# A nanobody against a colicin D immunity protein domain

The target is a colicin D immunity protein domain-containing protein from Pseudomonadota: MSLTLLEFARSFIHDRLSATVFSEAYMELWKIERDNQTLLGDASALSECLSSIFCAADMYCEDVDLREDYEYDQEQLKREVERLMEELNSTTTDNH

The starting nanobody (VHH) is: QVQLVESGGALVQPGGSLRLSCAASGFTISNYNVRWYRQAPGKEREWVAAIFFVIDYITYEDSVKGRFTISRDDARNTVYLQMNSLKPEDTAVYYCAAHLNRLYRRYVPRDSYQHWGQGTQVTVSS

Structure prediction before any mutation:
């Protein structure tokens, strides 16, 4: 179960990591946990959340001159990660 | 020469199907995430579907889920968008875009970060 990825995302939304550090480190850690098969133990809802966070991190662009309108700045990335983690909590809580 | 080219747009009747192609030349498409967008006349460009090659993940905008399917052919350096059960609302110019996975940006020139096609017209009309 990929609790380390989840706690890493929590650290970001609580402002302990910059978007640049978070996005790069999260994406590398995701690949490490894929390669060591930790991700295989994840329930469907957790797996979807962590993959969606990967995609959001990949859409972050630090450089305003390179950022396209559909890419994220730091605040947009944070809000999307918050939304995804709230969806995860609602799914696991509402399942009873 | 580096380019990304869409093809397969056509006029079809409602309920019909089309397959769009997004073919890359001069770069390896699987080092990029490929996104499909569409733009109807007088509307802003909207995201439709994406394939994230690094994590082998595909995602769709809600209004096309179950009707559209993205796929890839690595040997042809091509991504496809299969569009089924087409509706008049799907009428648009469809674009593919390749975005270099963020982990690789430090290894390539800035002008290799993104590639866009010129678009292909899809018209769904009786």
């Amino acid at each position: 179960m990929s609790l380390t990825l989840l706690e890493f995302a929590r650290s970001f939304i609580h402002d302990r990591l910059s978007a640049t550090v978070f996005s790069e480190a999260y994406m590398e850690l995701w690949k490490i946990e894929r390669d060591n098969q930790t991700l295989l133990g994840d329930a469907s809802a957790l797996s979807e959340c962590l993959s969606s966070i990967f995609c959001a991190a990949d859409m972050y662009c630090e450089d305003v001159d390179l950022r396209e309108d559909y890419e994220y700045d730091q605040e947009q990335l944070k809000r999307e990660v918050e939304r995804l983690m709230e969806e995860l909590n609602s799914t696991t809580t509402d399942n009873h | 020469q580096v380019q990304l080219v869409e093809s397969g747009g056509a006029l079809v009747q409602p309920g019909g199907s089309l397959r769009l192609s997004c073919a890359a030349s001069g770069f390896t498409i699987s080092n990029y995430n490929v996104r499909w967008y569409r733009q109807a006349p007088g509307k802003e460009r909207e995201w439709v579907a994406a394939i994230f090659f690094v994590i082998d993940y595909i995602t769709y905008e809600d209004s096309v889920k179950g009707r559209f399917t993205i796929s890839r052919d690595d040997a042809r350096n091509t991504v496809y968008l299969q569009m089924n059960s087409l509706k008049p609302e799907d009428t648009a110019v469809y674009y593919c875009a390749a975005h270099l996975n963020r982990l690789y940006r430090r290894y390539v020139p800035r002008d290799s970060y993104q590639h866009w096609g010129q678009g292909t017209q899809v018209t769904v009309s009786s």

The site is largely helical. Target Trp30, Phe54 and Cys55 form a nonpolar patch under the binder's CDR2 loop. Beside it, target Asp58 accepts hydrogen bonds from CDR1 and CDR3. CDR3 also reaches target Glu24 and Met27, and a target loop bearing Leu66, Glu68, Tyr70 and Glu71.

Residues are numbered sequentially along each chain, without an antibody scheme. All structures and judgments of binding here come from computation, not experiment. Each design mutates the best binder so far, called the reference, and is compared with it.

## 1. His99Val

The predicted effect of His99Val in CDR3 is neutral, so the starting design remains the reference. Histidine rests against target Tyr70 and hydrogen-bonds to it, while valine keeps only the packing. That bond may be worth little, or small contact shifts elsewhere may offset its loss.

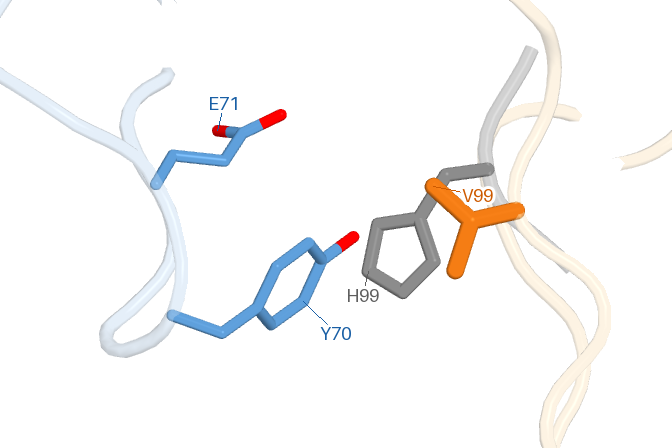
His99Val beside target Tyr70 and Glu71, with the old side chain gray, the new one orange and target residues blue. Here and below, any dashes link polar atoms that lie close in one sampled model; the text goes by what most predictions agree on, which may be fewer bonds.

## 2. Ile55Tyr/Tyr104Ser/Arg110Lys

Ile55Tyr/Tyr104Ser/Arg110Lys is expected to hurt. In the reference, binder Ile55 lies against target Trp30 and Phe54, binder Arg110 touches target Leu66, and binder Tyr104 has no lasting partner. The variant cannot be placed reliably. Tyrosine may be too bulky for the nonpolar patch, but its effect is not isolated.

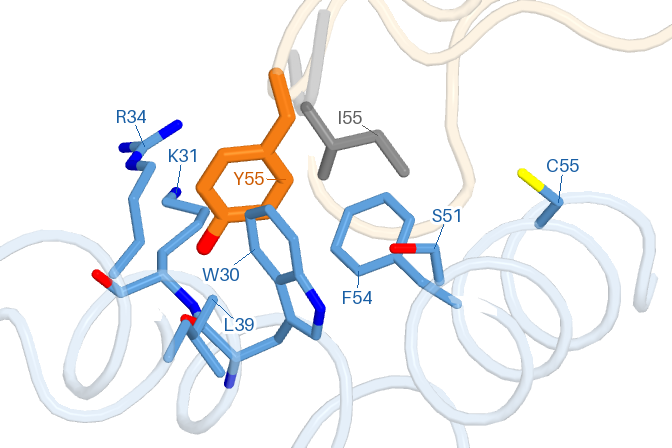
Ile55Tyr laid onto the reference pose, near target Trp30, Phe54 and Cys55.

## 3. His99Arg

For His99Arg the predicted effect is strongly positive, and this design becomes the reference. Arginine gives up histidine's contacts with target Tyr70. Within the same target loop, it hydrogen-bonds to the Leu66 backbone, lies along Glu68 and forms a salt bridge with Glu71. A long, positively charged side chain appears to complement this acidic loop as neither histidine nor valine can.

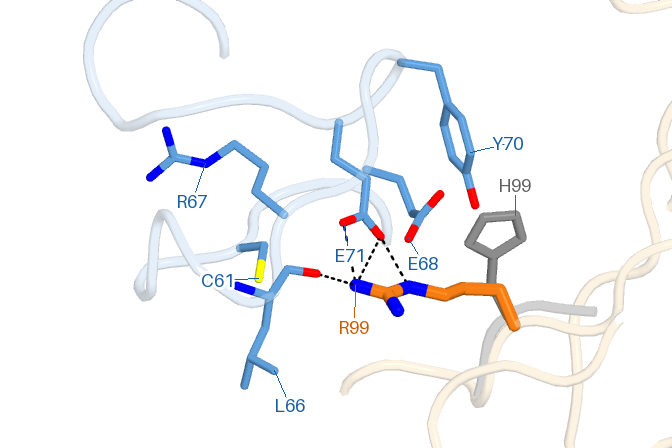
His99Arg among target Leu66, Glu68, Tyr70 and Glu71.

## 4. Arg35Lys/Arg105Tyr/Arg110Lys

Arg35Lys/Arg105Tyr/Arg110Lys has a strongly negative predicted effect. Tyrosine at 105 loses the salt bridge to target Glu71, and lysine at 35, in CDR1, only grazes target Tyr70, where arginine packs. Lysine at 110 preserves the contacts with target Asp63 and Leu66, making the other two mutations the likelier causes.

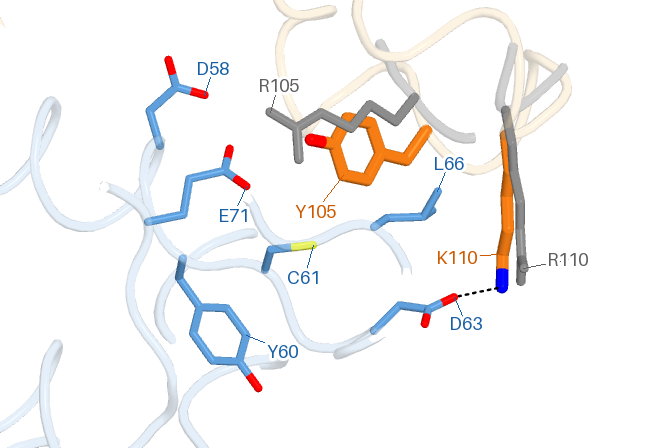
Arg110Lys and Arg105Tyr with target Asp63, Leu66 and Glu71.

## 5. Arg99Ser

Arg99Ser is expected to hurt badly. No dependable model of the complex emerges. Serine is short and uncharged, so it presumably cannot replace arginine's links to target Glu71 and the target Leu66 backbone.

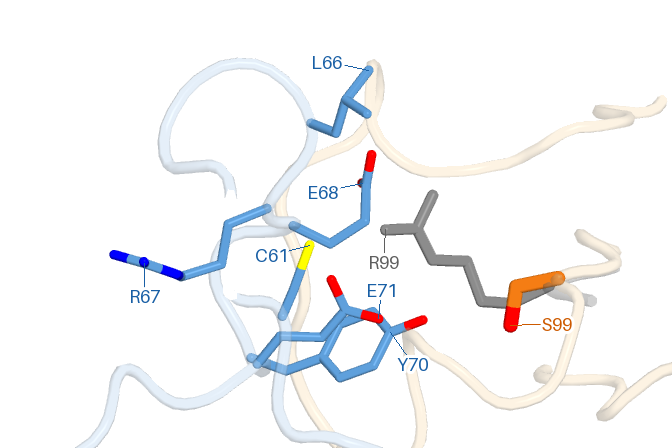
Arg99Ser superimposed on the reference pose, near target Leu66, Glu68 and Glu71.

## 6. Phe52His

With Phe52His in CDR2, the predicted effect is negative. Phenylalanine covers target Cys55 and Met59, whereas histidine meets target Phe54 and Cys55 and hydrogen-bonds to target Asp58. The contacts do not readily explain the decline, though burying a polar ring can cost more than a new bond repays.

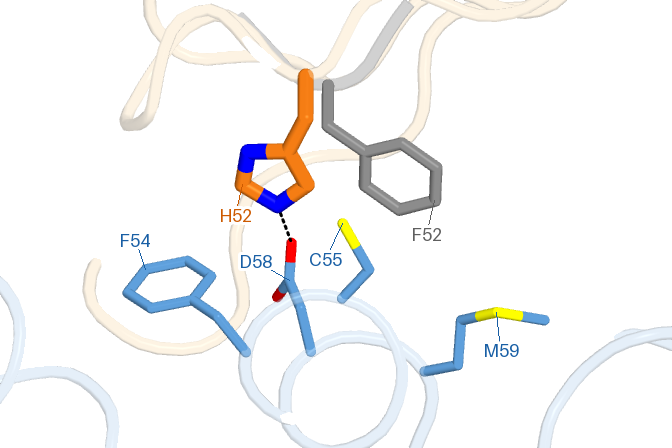
Phe52His next to target Phe54, Cys55, Asp58 and Met59.

## 7. Phe52Asn/Asn101Asp/Arg102Tyr

A large negative effect is predicted for Phe52Asn/Asn101Asp/Arg102Tyr. Its placement on the target is uncertain. Aspartate puts a negative charge where binder Asn101 bonds to target Asp58, which could cause repulsion. The binder also loses the Phe52 ring and the Arg102 charge that pairs with target Glu24, so the blame cannot be divided.

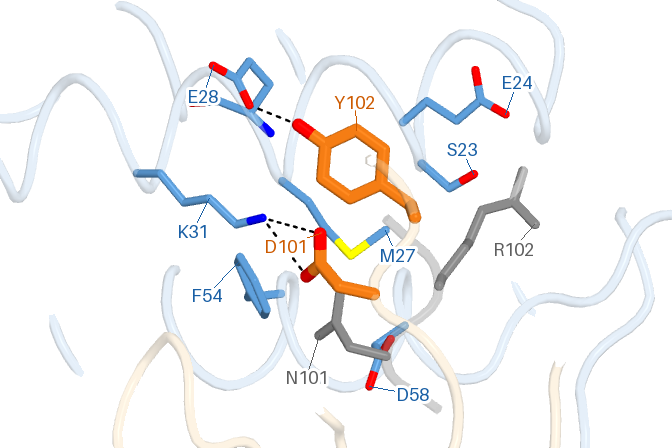
Arg102Tyr and Asn101Asp with target Glu24, Met27 and Asp58.

## 8. Arg35Lys/Tyr57Phe/Arg102Lys

Arg35Lys/Tyr57Phe/Arg102Lys is expected to hurt greatly. Lysine at 35 still touches target Tyr70, but phenylalanine at 57 lacks the hydroxyl that bonds to target Glu48. Lysine at 102 keeps the bonds to target Asp58 and Tyr60 while losing those to target Ser23 and Glu24. Charge alone may not substitute for arginine's broad, forked tip.

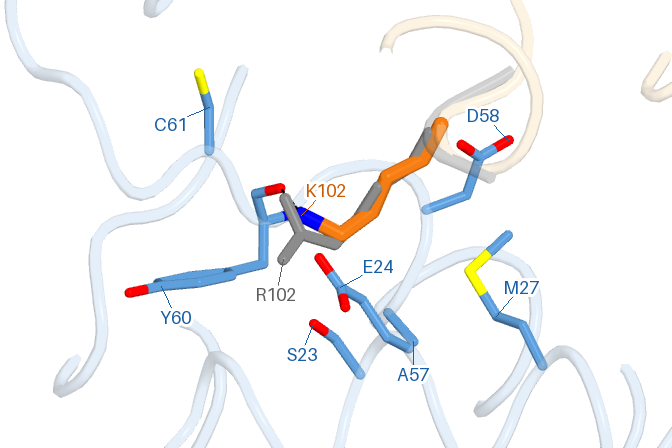
Arg102Lys among target Ser23, Glu24, Asp58 and Tyr60.

## 9. Arg102Tyr

On its own, Arg102Tyr has a negative predicted effect. The ring occupies much the same surface, and its backbone still bonds to target Asp58. Gone are the salt bridge to target Glu24 and the hydrogen bonds to target Ser23 and the target Tyr60 backbone. Filling the space seems insufficient without these polar links.

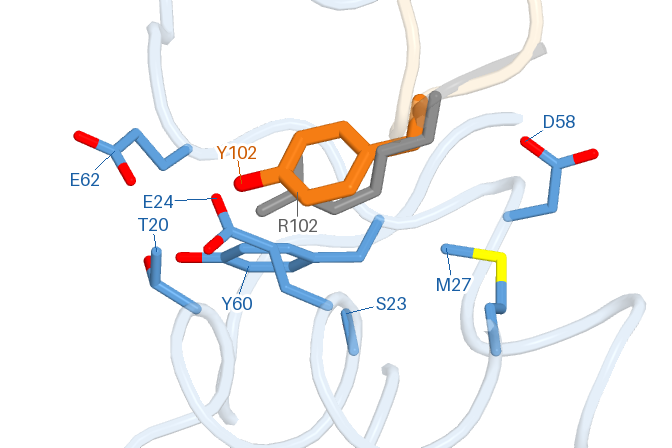
Arg102Tyr beside target Ser23, Glu24, Met27 and Tyr60.

## 10. Asn33Ala/Arg102Gly/Asp111Gly

The predicted effect of Asn33Ala/Arg102Gly/Asp111Gly is sharply negative. Alanine removes the hydrogen bond from binder Asn33 to target Asp58, and glycine reduces the whole network at 102 to a faint touch on that aspartate. Binder position 111 has no stable contact before or after, so the first two losses probably dominate.

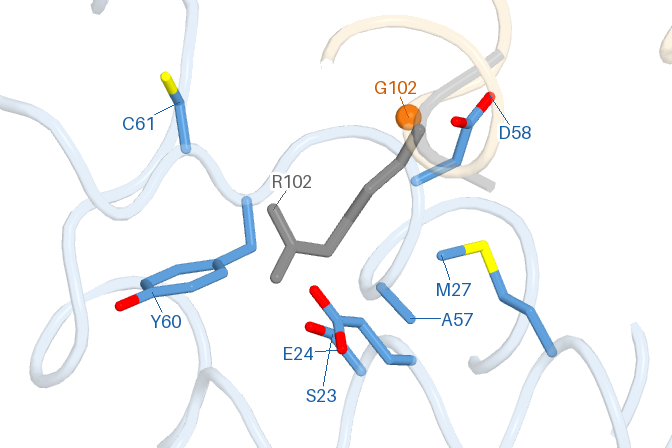
Arg102Gly with target Ser23, Glu24, Asp58 and Tyr60.

## 11. Phe52Gln/Arg102Ser/Gln114Gly

Together, Phe52Gln/Arg102Ser/Gln114Gly are expected to hurt. Glutamine at 52 sits against target Phe54 and Cys55 and adds a hydrogen bond to target Asp58. Serine at 102 retains only its backbone bond to that aspartate, and glycine at 114 loses contact with target Glu68. These losses could mask any benefit from the glutamine.

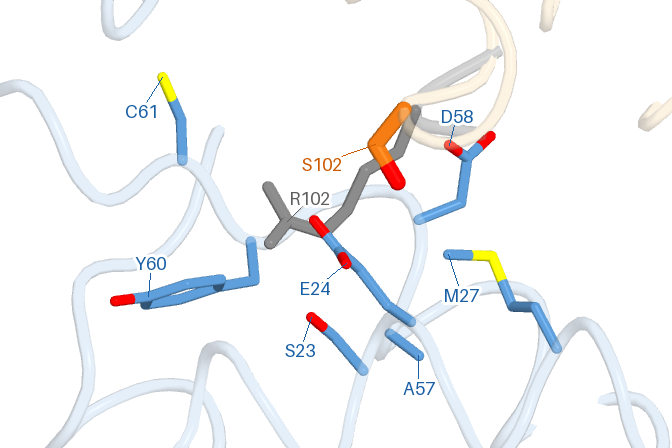
Arg102Ser near target Glu24, Met27 and Asp58.

## 12. Phe52Tyr/Arg102Asn/Leu103Ile

For Phe52Tyr/Arg102Asn/Leu103Ile, the predicted effect is strongly negative. The model settles on no trustworthy arrangement. Asparagine lacks arginine's reach and charge, isoleucine reshapes a side chain lying on target Met27 and Glu28, and tyrosine adds a hydroxyl to the ring that covers target Cys55. Any of these could contribute.

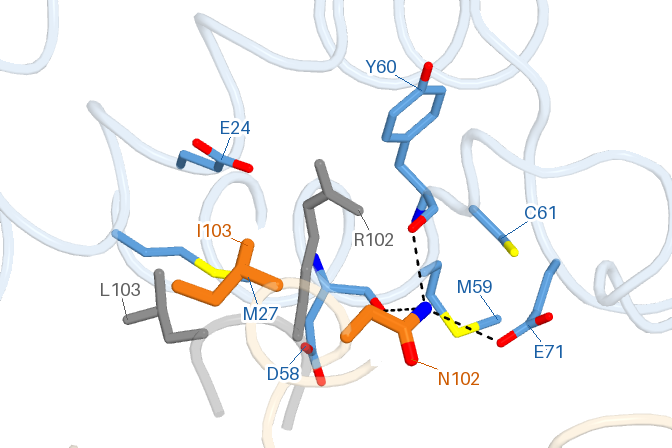
Arg102Asn and Leu103Ile with target Glu24, Met27 and Asp58.

## 13. Asn101Lys

Asn101Lys is expected to hurt severely. The hydrogen bond to target Asp58 gives way to a glancing contact, and binder Arg99 and Leu103 lose packing against target Glu68 and Glu28, respectively. Although its charge complements aspartate, lysine is probably too long for this spot and disturbs the surrounding CDR3.

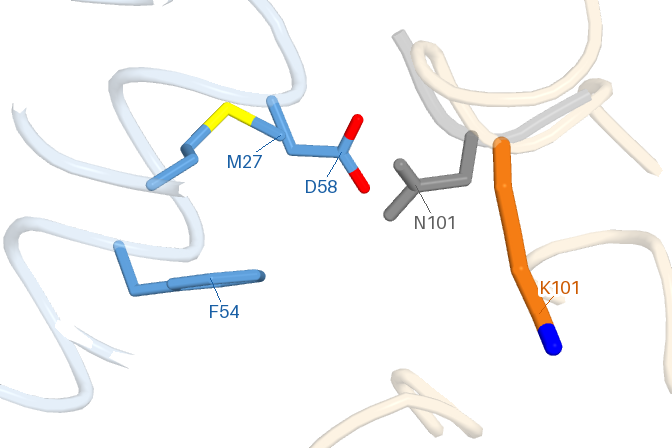
Asn101Lys beside target Met27, Phe54 and Asp58.

## 14. Leu103Lys

Leu103Lys carries a large negative predicted effect. Leucine rests on target Met27 and Glu28, while the lysine variant has no well-defined position on the target. Poorer nonpolar packing and repulsion from nearby target Lys31 are plausible explanations.

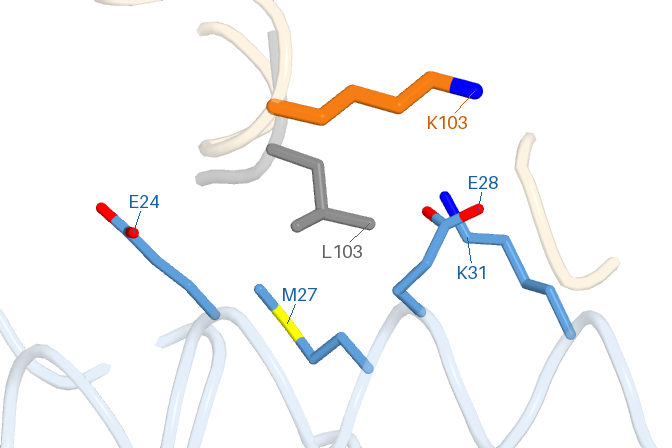
Leu103Lys near target Glu24, Met27, Glu28 and Lys31.

## 15. Phe52Gln/Asn101Ser/Gln114Asn

Phe52Gln/Asn101Ser/Gln114Asn is expected to help, and all three mutations join Arg99 in the new reference. Glutamine at 52 shifts its packing from target Met59 to target Phe54 and gains a hydrogen bond to target Asp58, to which the smaller serine at 101 still bonds. Asparagine at 114 trades packing on target Glu68 for a hydrogen bond, and binder Arg99 gains a salt bridge to that glutamate.

The richer polar network may explain the gain, but no single mutation can claim it. Histidine at 52 makes the same contacts as glutamine in design 6, yet is expected to hurt.

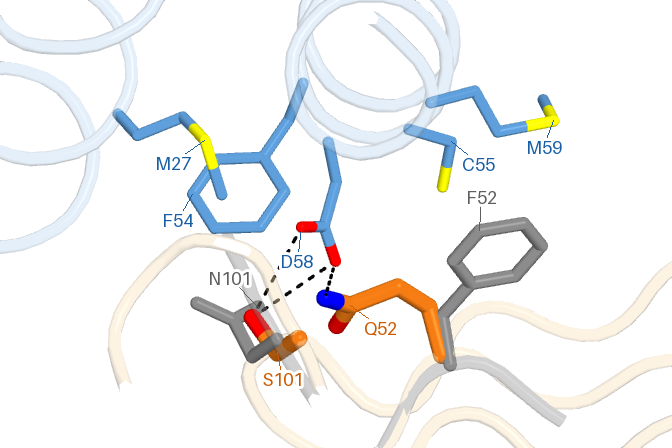
Phe52Gln and Asn101Ser with target Phe54, Cys55 and Asp58.

## 16. Ser101Thr/Arg102Gly/Arg106Glu

The predicted effect of Ser101Thr/Arg102Gly/Arg106Glu is heavily negative. Threonine maintains the hydrogen bond to target Asp58, but neither arginine remains to pair with target Glu24. Glutamate at 106 instead places a like charge near it, probably turning attraction into repulsion.

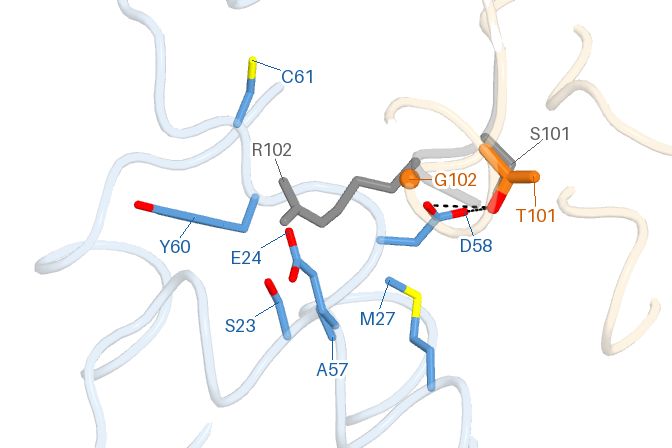
Arg102Gly and Ser101Thr near target Glu24, Asp58 and Tyr60.

## 17. Ile55Leu/Leu103Asn/Arg110Gln

Ile55Leu/Leu103Asn/Arg110Gln is expected to hurt a great deal. Leucine at 55 loses touch with target Cys55, asparagine at 103 with target Lys31, and glutamine at 110 forfeits the salt bridge to target Asp63. Binder Val54 also loses its backbone bond to target Arg34, and binder Arg99 releases target Glu68. The losses are too scattered to assign to one mutation.

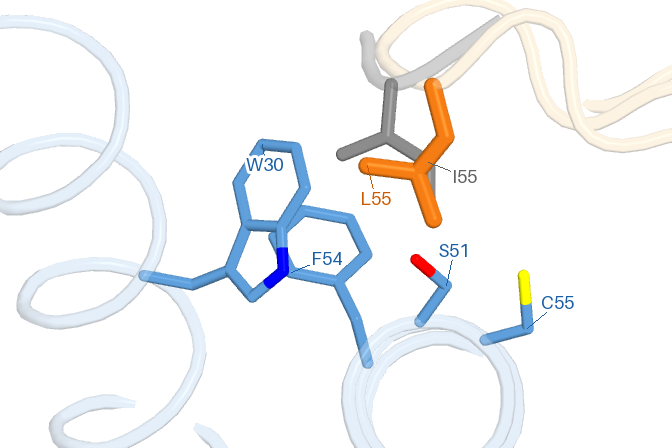
Ile55Leu against target Trp30, Ser51, Phe54 and Cys55.

## 18. Tyr57His

Tyr57His in CDR2 is expected to make little difference, and the reference keeps tyrosine. Histidine still touches target Cys55 but drops the hydrogen bonds to target Glu48 and Ser52 and the packing on target Glu48 and Ser51. Those contacts apparently add little, perhaps because water readily replaces them.

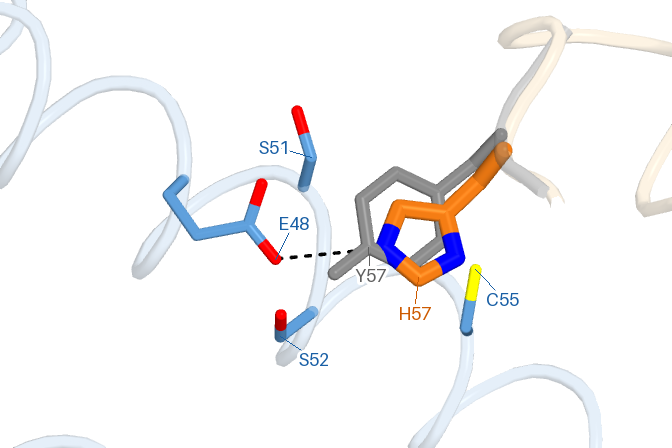
Tyr57His with target Glu48, Ser51, Ser52 and Cys55.

## 19. Asn33Val/Ser101Arg/Arg110Gln

With Asn33Val/Ser101Arg/Arg110Gln, the predicted effect is strongly negative. The modelled complex is too uncertain to read. Valine cannot reproduce asparagine's hydrogen bond to target Asp58, arginine may crowd that residue, and glutamine lacks the charge to pair with target Asp63.

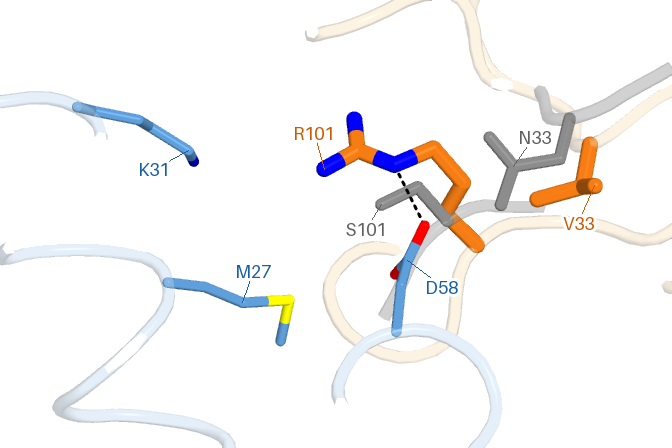
Ser101Arg and Asn33Val near target Met27, Lys31 and Asp58.

## What the target wants from a binder

Design 15 is the best overall. It carries Phe52Gln/His99Arg/Asn101Ser/Gln114Asn, its interface is modelled with confidence, and its predicted effect relative to the start is strongly positive.

Its sequence is: QVQLVESGGALVQPGGSLRLSCAASGFTISNYNVRWYRQAPGKEREWVAAIQFVIDYITYEDSVKGRFTISRDDARNTVYLQMNSLKPEDTAVYYCAARLSRLYRRYVPRDSYNHWGQGTQVTVSS

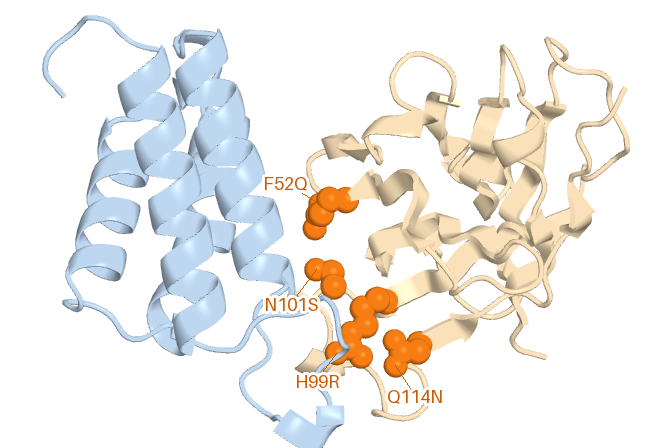
The final complex, with the target pale blue, the binder pale orange and side chains that differ from the start as orange spheres.

The predictions favor CDR3 arginines facing the target's acids. Single mutations support binder Arg99 against target Glu68 and Glu71, and binder Arg102 between target Glu24 and Tyr60. Binder Arg105, Arg106 and Arg110 add salt bridges, though they are tested only in combinations.

Around target Asp58, the favored design uses neutral hydrogen-bond donors, binder Asn33, Gln52 and Ser101, while binder Asn114 bonds to target Glu68. Nonpolar binder Val54 and Ile55 cover the patch around target Phe54, and binder Leu103 covers target Met27. Binder position 57 accepts tyrosine or histidine.

The predictions disfavor long or charged residues at binder position 101, lysine at 103, histidine at 52 and replacement of Arg99 or Arg102. An acidic group facing target Glu24 is probably also best avoided. Even on this acidic surface, positive charge is expected to help only where the side chain fits.